# Exploring a nanobody interface on a ubiquitin-like domain

The surface this nanobody covers is a patch of valines and a glycine, bordered by acidic side chains and arginines. It belongs to a ubiquitin-like domain-containing protein from an unclassified Buttiauxella, and the sequence shown may be just one domain of that protein. All structures and binding effects here are computed estimates, untested by experiment.

Target sequence: MQINFVDENDSEFSLDVESADTILNVKSRIADNTGVSIDRIRLVYNGKVLDEGLTLGVYNIADGATINIV

Starting nanobody: QVQLVESGGGLAKPGGSLRLSCVATGTLFDILFMGWYRQAPGKDRELVAEIDLFGKTYYADSVKGRFTISRDDAKNAVYLQMSDLKSEDTAVYYCNIITLVERGGRYGSADYWGQGTRVTVSS

Predicted starting complex, target first:
Amino acid sequence: MQINFVDENDSEFSLDVESADTILNVKSRIADNTGVSIDRIRLVYNGKVLDEGLTLGVYNIADGATINIV
Amino acid sequence: QVQLVESGGGLAKPGGSLRLSCVATGTLFDILFMGWYRQAPGKDRELVAEIDLFGKTYYADSVKGRFTISRDDAKNAVYLQMSDLKSEDTAVYYCNIITLVERGGRYGSADYWGQGTRVTVSS
């Protein structure tokens, strides 16, 4: 599934991910894509900061969703 | 509307200990990070330690093994236990929090800073 990411500067990009991917896996791919340290990446969806030990599926994040990088 | 109150600074001898405390008050949303920065005279402010909302910690190399950060979410407080103090630790220590904010259906962050508490380590 394709998920959109937007940072505080309105820069956008997308990743192809699976519902079984962990938030940590997603952060790692964002770090590779942007050069930002994985320790500095925080993901927010529906007003909640995503726990890196959980999966996209646990948060019910589906195809076409937008996740904020803060 | 958010205020940070630091305490626990003061004078210590080399090898001594101090415990810094910071309590956040006001209208608070999710606190993403709580942390401590320090600024020595004539130097830039540097990150000392931080802890996120899930308990993950970061320490500057210069303080690893000597300082311990912790947070108490019931009190919106962050603590820095400082042990084996060295003269190089002399600085003004600032509490920092980063909160989640919403602006027009979007999410970002906002920084809040304390006024600082002085730590002096001298023989």

Numbering is sequential along each chain rather than by an antibody scheme, and every mutation is in the binder.

All three binding loops (CDRs) meet the target in the starting model. CDR1 lies against target Arg42 and Val49. CDR2 covers target Val49 to Asp51 and forms salt bridges with Asp39 and Glu52. CDR3 reaches target Val6, Glu8, Asp10, Val44, Gly47 and Asn68.

## Phe33Trp + Gly108Trp

What happens when CDR1 and CDR3 each receive a tryptophan?

Prediction: The pair is expected to enhance affinity and becomes the running best. Trp33 rests against target Arg42, as phenylalanine did. Gly108 only grazed target Glu8 and Val70, whereas Trp108 packs against Glu8 and hydrogen-bonds to its backbone. Binder Tyr58 also gains contact with target Asp39. The added packing plausibly helps, though neither mutation can be credited alone.

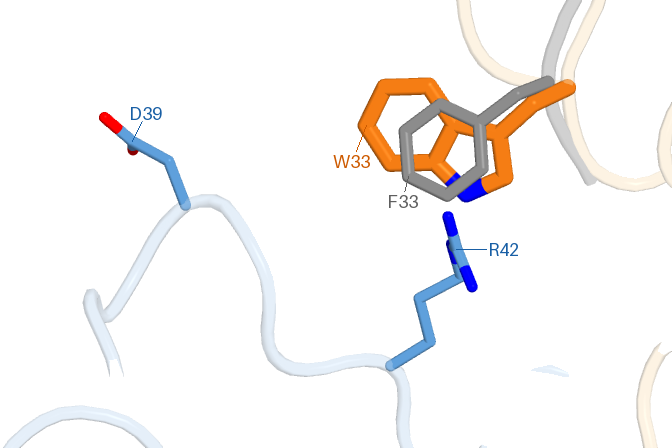
Phe33Trp beside target Asp39 and Arg42, with the old side chain gray, the new one orange and target residues blue. In every panel, a dashed line is a polar contact in that particular model; the text goes by what most predictions agree on, which may be fewer bonds.

## Ser109Ala

Does the hydroxyl of this CDR3 serine matter?

Prediction: Expected affinity is about unchanged, and the running best stays. Serine hydrogen-bonds to target Glu8 through both side chain and backbone. Alanine retains the backbone bond, suggesting that the hydroxyl adds little.

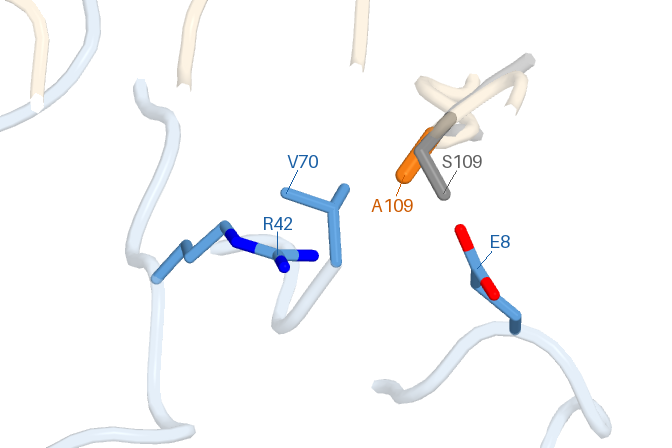
Ser109Ala with target Glu8, Arg42 and Val70.

## Glu50Gln + Phe54His

How does CDR2 fare with an amide for its acid and a more polar ring?

Prediction: This variant is inferior by the score and is set aside. Glu50 formed a salt bridge with target Arg40, while Phe54 lay across target Val49, Leu50 and Asp51. The variant has no reliable modeled pose, so lost charge pairing and weaker packing are only inferred causes.

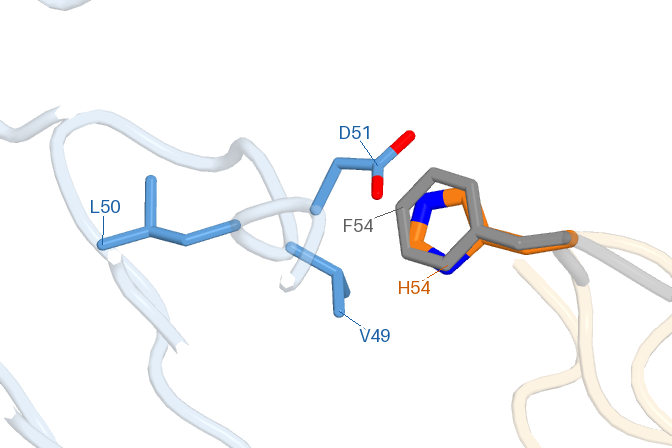
Phe54His with target Val49, Leu50 and Asp51.

## Phe54Asn

What if the same phenylalanine alone becomes asparagine?

Prediction: The mutation is expected to reduce affinity and is not kept. The binder can no longer be placed with confidence. A small polar amide probably cannot cover target Val49 to Asp51 as a broad ring does.

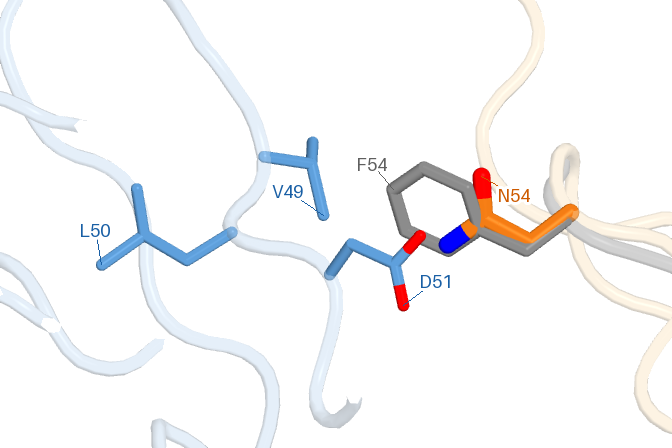
Phe54Asn overlaid on the earlier pose, near target Val49, Leu50 and Asp51.

## Leu100Met + Ser109Arg

What do longer side chains do at these CDR3 positions?

Prediction: Together they are predicted to destabilize the complex, and both are dropped. Leu100 sat against target Val44 and Val70, and Ser109 bonded to target Glu8. Arginine could in principle pair with that glutamate, but no dependable pose emerges. Its bulk, or methionine's flexibility, may spoil the fit.

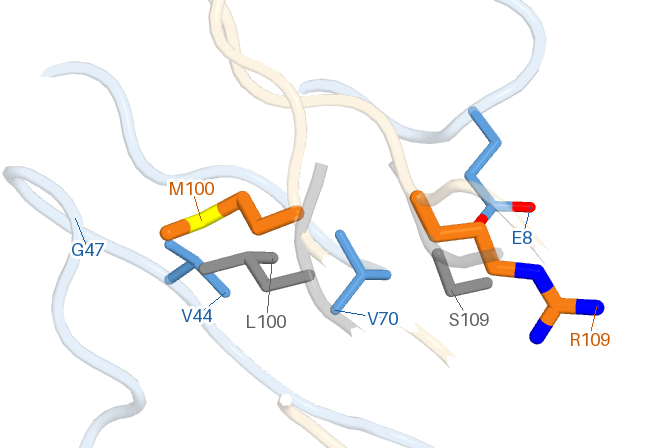
Leu100Met + Ser109Arg with target Glu8, Val44, Gly47 and Val70.

## Phe54Tyr + Ser109Tyr

How does the interface respond to a new tyrosine in both CDR2 and CDR3?

Prediction: The variant is far inferior by the score, so the running best holds. Position 54, facing target Val49 to Asp51, gains only a hydroxyl, while position 109 gains a whole ring beside target Glu8. Crowding there is plausible, but the new contacts are uncertain.

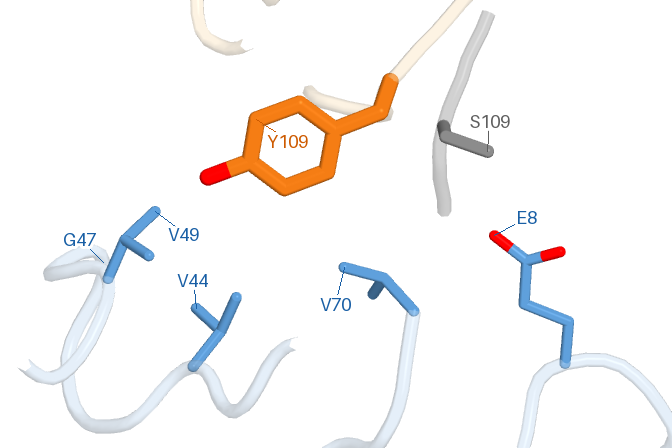
Ser109Tyr superimposed on the earlier pose, with target Glu8, Val44, Gly47, Val49 and Val70.

## Trp33Arg + Glu50Gln + Leu100Thr

What follows from changing one contact residue in each loop?

Prediction: The combination is expected to reduce affinity sharply and is discarded. The original residues met target Arg42, Arg40 and the Val44/Val70 pair, respectively. Although the new arrangement is unresolved, Arg33 might repel target Arg42, Gln50 cannot form a salt bridge, and Thr100 offers the valines less nonpolar surface.

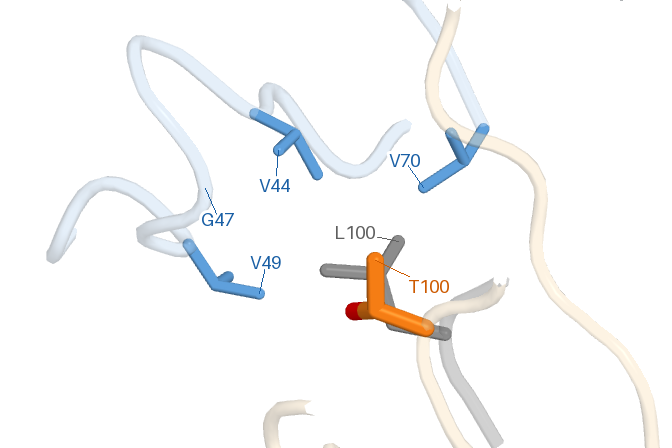
Leu100Thr with target Val44, Gly47, Val49 and Val70.

## Trp33Phe + Val101Thr + Arg106Tyr

What if position 33 reverts to phenylalanine alongside two CDR3 mutations?

Prediction: The trio is predicted to destabilize the complex and is not adopted. Previously, Trp33 touched target Arg42, Val101 had no consistent partner, and Arg106 lay against target Val6 while pairing with Asp10. Losing that salt bridge is a reasonable suspect, though there is no trustworthy pose to check.

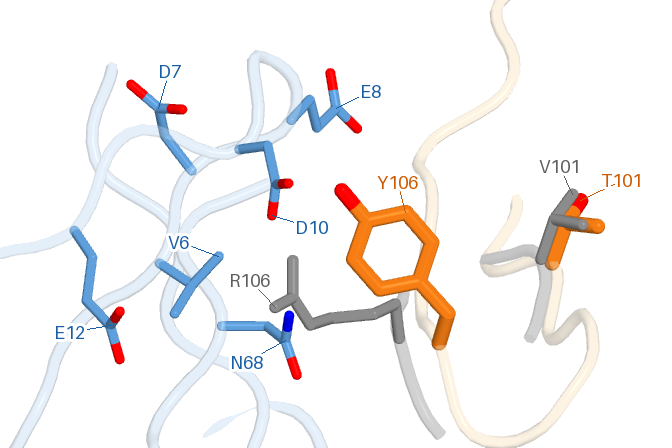
Val101Thr + Arg106Tyr with target Val6, Asp7, Glu8, Asp10, Glu12 and Asn68.

## Leu32Arg + Leu53Arg + Leu100Gly

How does the binder fare when three leucines become two arginines and a glycine?

Prediction: By the score it is far inferior, and the leucines stay. Leu32 skimmed target Val49 and Val70, Leu53 leaned on Val49, and Leu100 covered Val44 and Val70. The variant finds no convincing placement. Glycine may leave a gap over the valines, and two arginines may be hard to accommodate together.

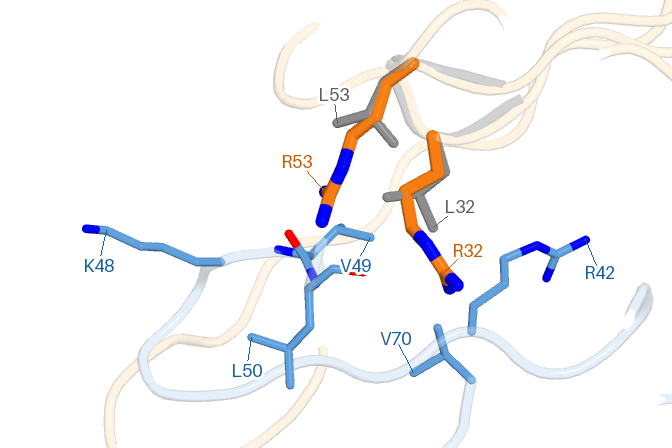
Leu32Arg + Leu53Arg overlaid on the earlier pose, with target Arg42, Lys48, Val49, Leu50 and Val70.

## Phe54Met + Trp108Gln

Can flexible side chains stand in for two aromatic ones?

Prediction: The swap is predicted to destabilize the complex strongly and is left behind. Phe54 covered target Val49 to Asp51, and Trp108 engaged target Glu8. Their replacements cannot be positioned reliably, but probably miss the flat packing surfaces that rings provide.

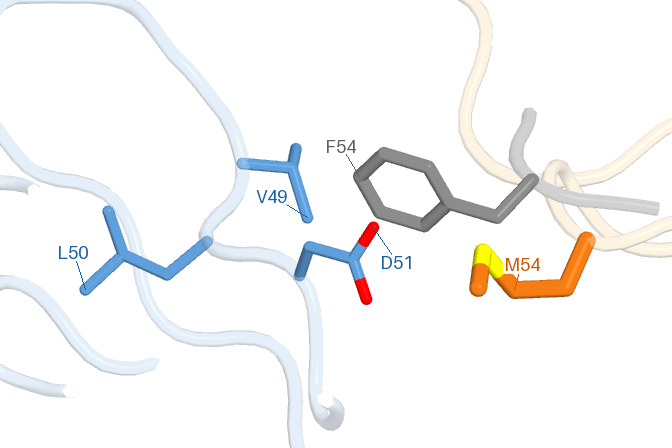
Phe54Met with target Val49, Leu50 and Asp51.

## Tyr107Arg

What does arginine do in place of this CDR3 tyrosine?

Prediction: On its own, it is expected to reduce affinity greatly, so tyrosine stays. Tyr107 nestled against target Val44, Gly47 and Asn68, hydrogen-bonding to the Gly47 backbone and, through its own backbone, to Asn68. Arginine yields no credible pose. A glycine leaves its backbone accessible to a flat ring, a fit that a flexible, charged chain probably cannot reproduce.

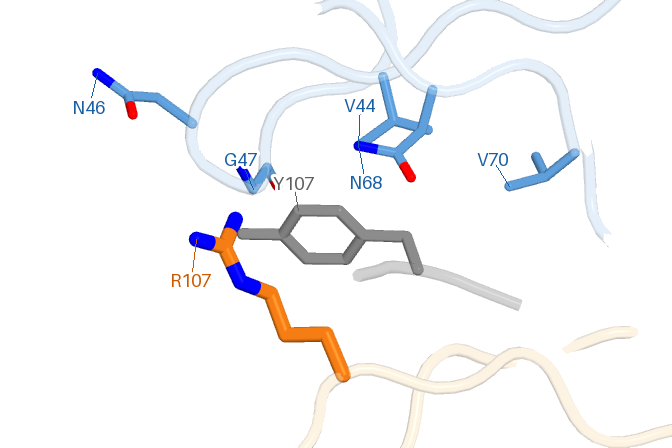
Tyr107Arg laid onto the earlier pose, with target Val44, Asn46, Gly47, Asn68 and Val70.

## Phe54Gly + Trp108Ser

What about very small residues at positions 54 and 108?

Prediction: This pair is far inferior by the score and is dropped. It removes the rings that met target Val49 to Asp51 and Glu8, and the binding geometry becomes uncertain. Lost packing is the likely cost, though each site's share is unknown.

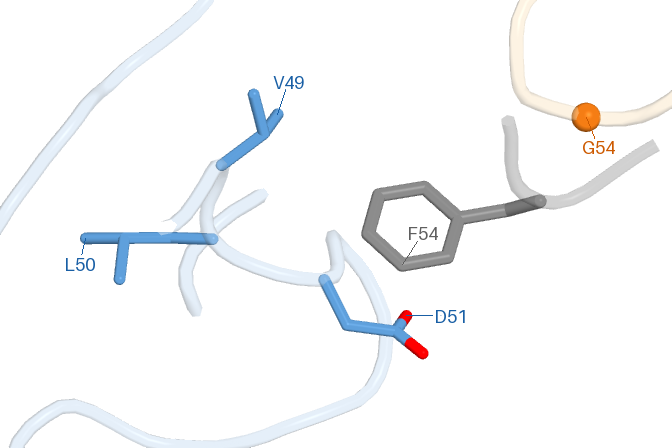
Phe54Gly with target Val49, Leu50 and Asp51.

## Tyr58Gln

Does CDR2 depend on the ring at position 58?

Prediction: The variant is about level by the score, leaving the running best in place. Gln58 loses tyrosine's contact with target Asp39, and binder Arg106 slips off target Val6. Neither contact appears decisive here.

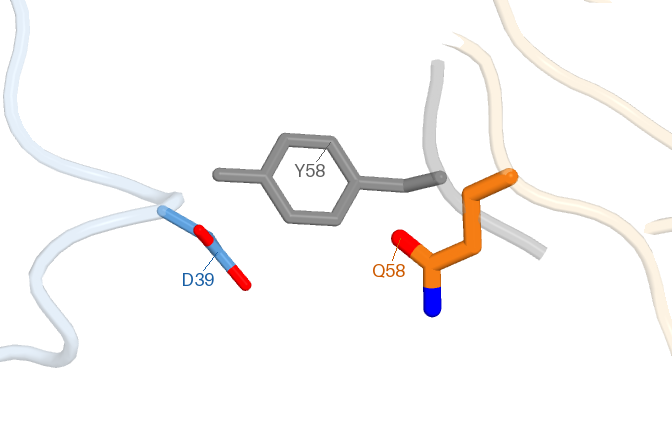
Tyr58Gln with target Asp39.

## Leu32Lys

What happens when CDR1 carries a lysine beside the target's valines?

Prediction: The mutation is expected to enhance affinity greatly, giving a new running best. Leucine only brushed target Val49 and Val70, whereas lysine packs against Val49, presumably using its hydrocarbon stem. Binder Trp33 gains contacts with both valines, and binder Glu50 adds a salt bridge to target Arg42. Lysine makes no salt bridge itself, so the benefit may come from better seating of the wider interface.

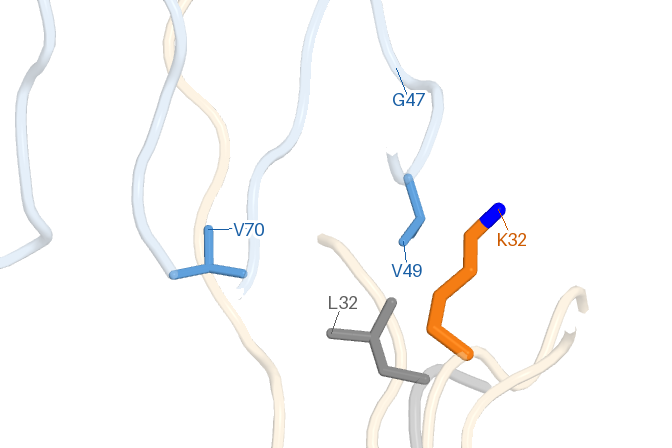
Leu32Lys with target Gly47, Val49 and Val70.

## Glu50Gln + Arg106Glu + Tyr107Thr

How do a neutralized acid, a reversed charge and a smaller hydroxyl-bearing residue combine?

Prediction: They are predicted to destabilize the complex severely, and none is kept. Glu50 paired with target Arg40 and Arg42, Arg106 with target Asp10, and Tyr107 fitted around target Gly47. No clear pose remains. The mutations remove those charge pairs and the ring, and Glu106 may also repel target Asp10.

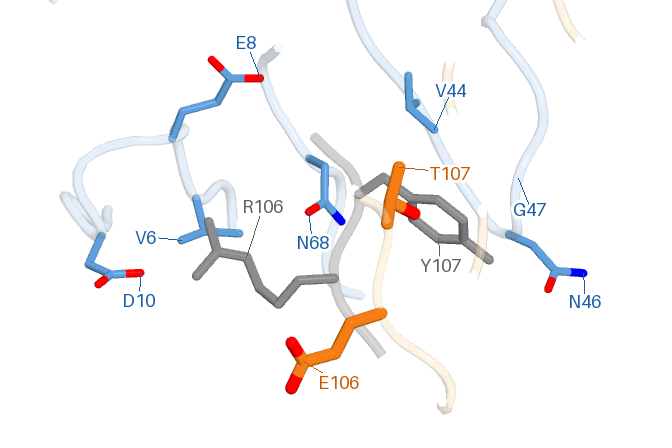
Arg106Glu + Tyr107Thr overlaid on the earlier pose, with target Val6, Glu8, Asp10, Val44, Asn46, Gly47 and Asn68.

## Leu53Ile + Phe54Tyr + Tyr58Val

What comes of giving CDR2 two beta-branched residues and a hydroxyl at position 54?

Prediction: The set is predicted to stabilize the complex and becomes the running best. Tyr54 keeps the packing against target Val49 and Asp51, gives up Leu50 and adds a hydrogen bond to the Val49 backbone. Ile53 touches target Val49 more lightly than leucine did, while Val58 retains target Asp39 but loses Arg40.

Elsewhere, binder Tyr37 gains a hydrogen bond to target Arg40, and binder Lys56 gains one to the target Asp39 backbone. The new bonds may outweigh the lost packing, though no mutation is isolated. The result also suggests that Ser109Tyr was the main liability when paired with Phe54Tyr earlier, although the backgrounds differ.

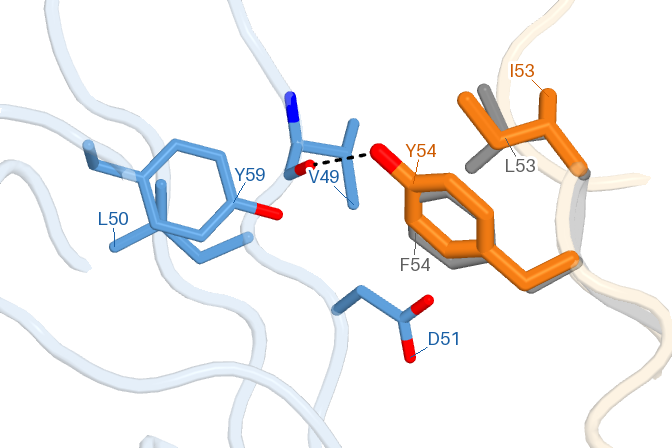
Leu53Ile + Phe54Tyr with target Val49, Leu50, Asp51 and Tyr59.

## The resulting design

The overall best carries Leu32Lys + Phe33Trp + Leu53Ile + Phe54Tyr + Tyr58Val + Gly108Trp. It is far superior to the start by the score, and its interface is modeled with confidence.

Final nanobody: QVQLVESGGGLAKPGGSLRLSCVATGTLFDIKWMGWYRQAPGKDRELVAEIDIYGKTVYADSVKGRFTISRDDAKNAVYLQMSDLKSEDTAVYYCNIITLVERGGRYWSADYWGQGTRVTVSS

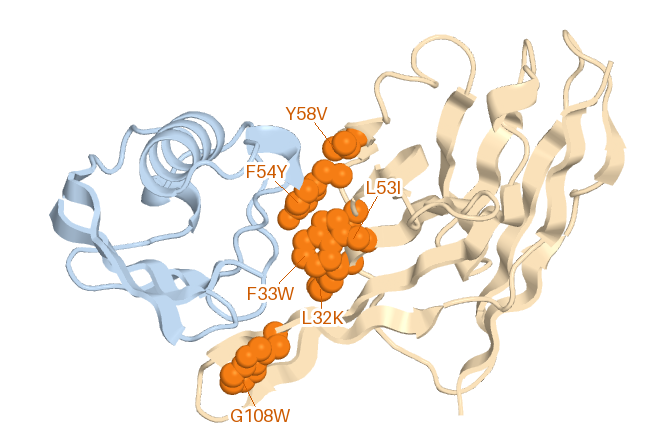
The whole final complex, with the target pale blue, the binder pale orange and side chains that differ from the start as orange spheres.

## What this target wants from a binder

The predictions favor nonpolar cover for the target's valines, combined with hydrogen bonds to nearby backbone. Single mutations give the clearest support to binder Tyr107 over target Val44 and Gly47, and to Lys32 and an aromatic residue at position 54 against target Val49. Binder Trp33 and Leu100 complete the cover and Trp108 lies against target Glu8, though their evidence comes from combined mutations.

Around this patch, the models favor complementary charges: binder Glu50 with target Arg40 and Arg42, and binder Arg106 with target Asp10. Binder Lys56 pairs with target Glu52, but no variant tests it.

Binder position 58 tolerates smaller side chains, and position 109 accepts serine or alanine. The predictions argue against bulk at 109, replacing the rings at 54, 107 or 108 with nonaromatic residues, shrinking Leu100, and neutralizing or reversing the charges at 50 and 106.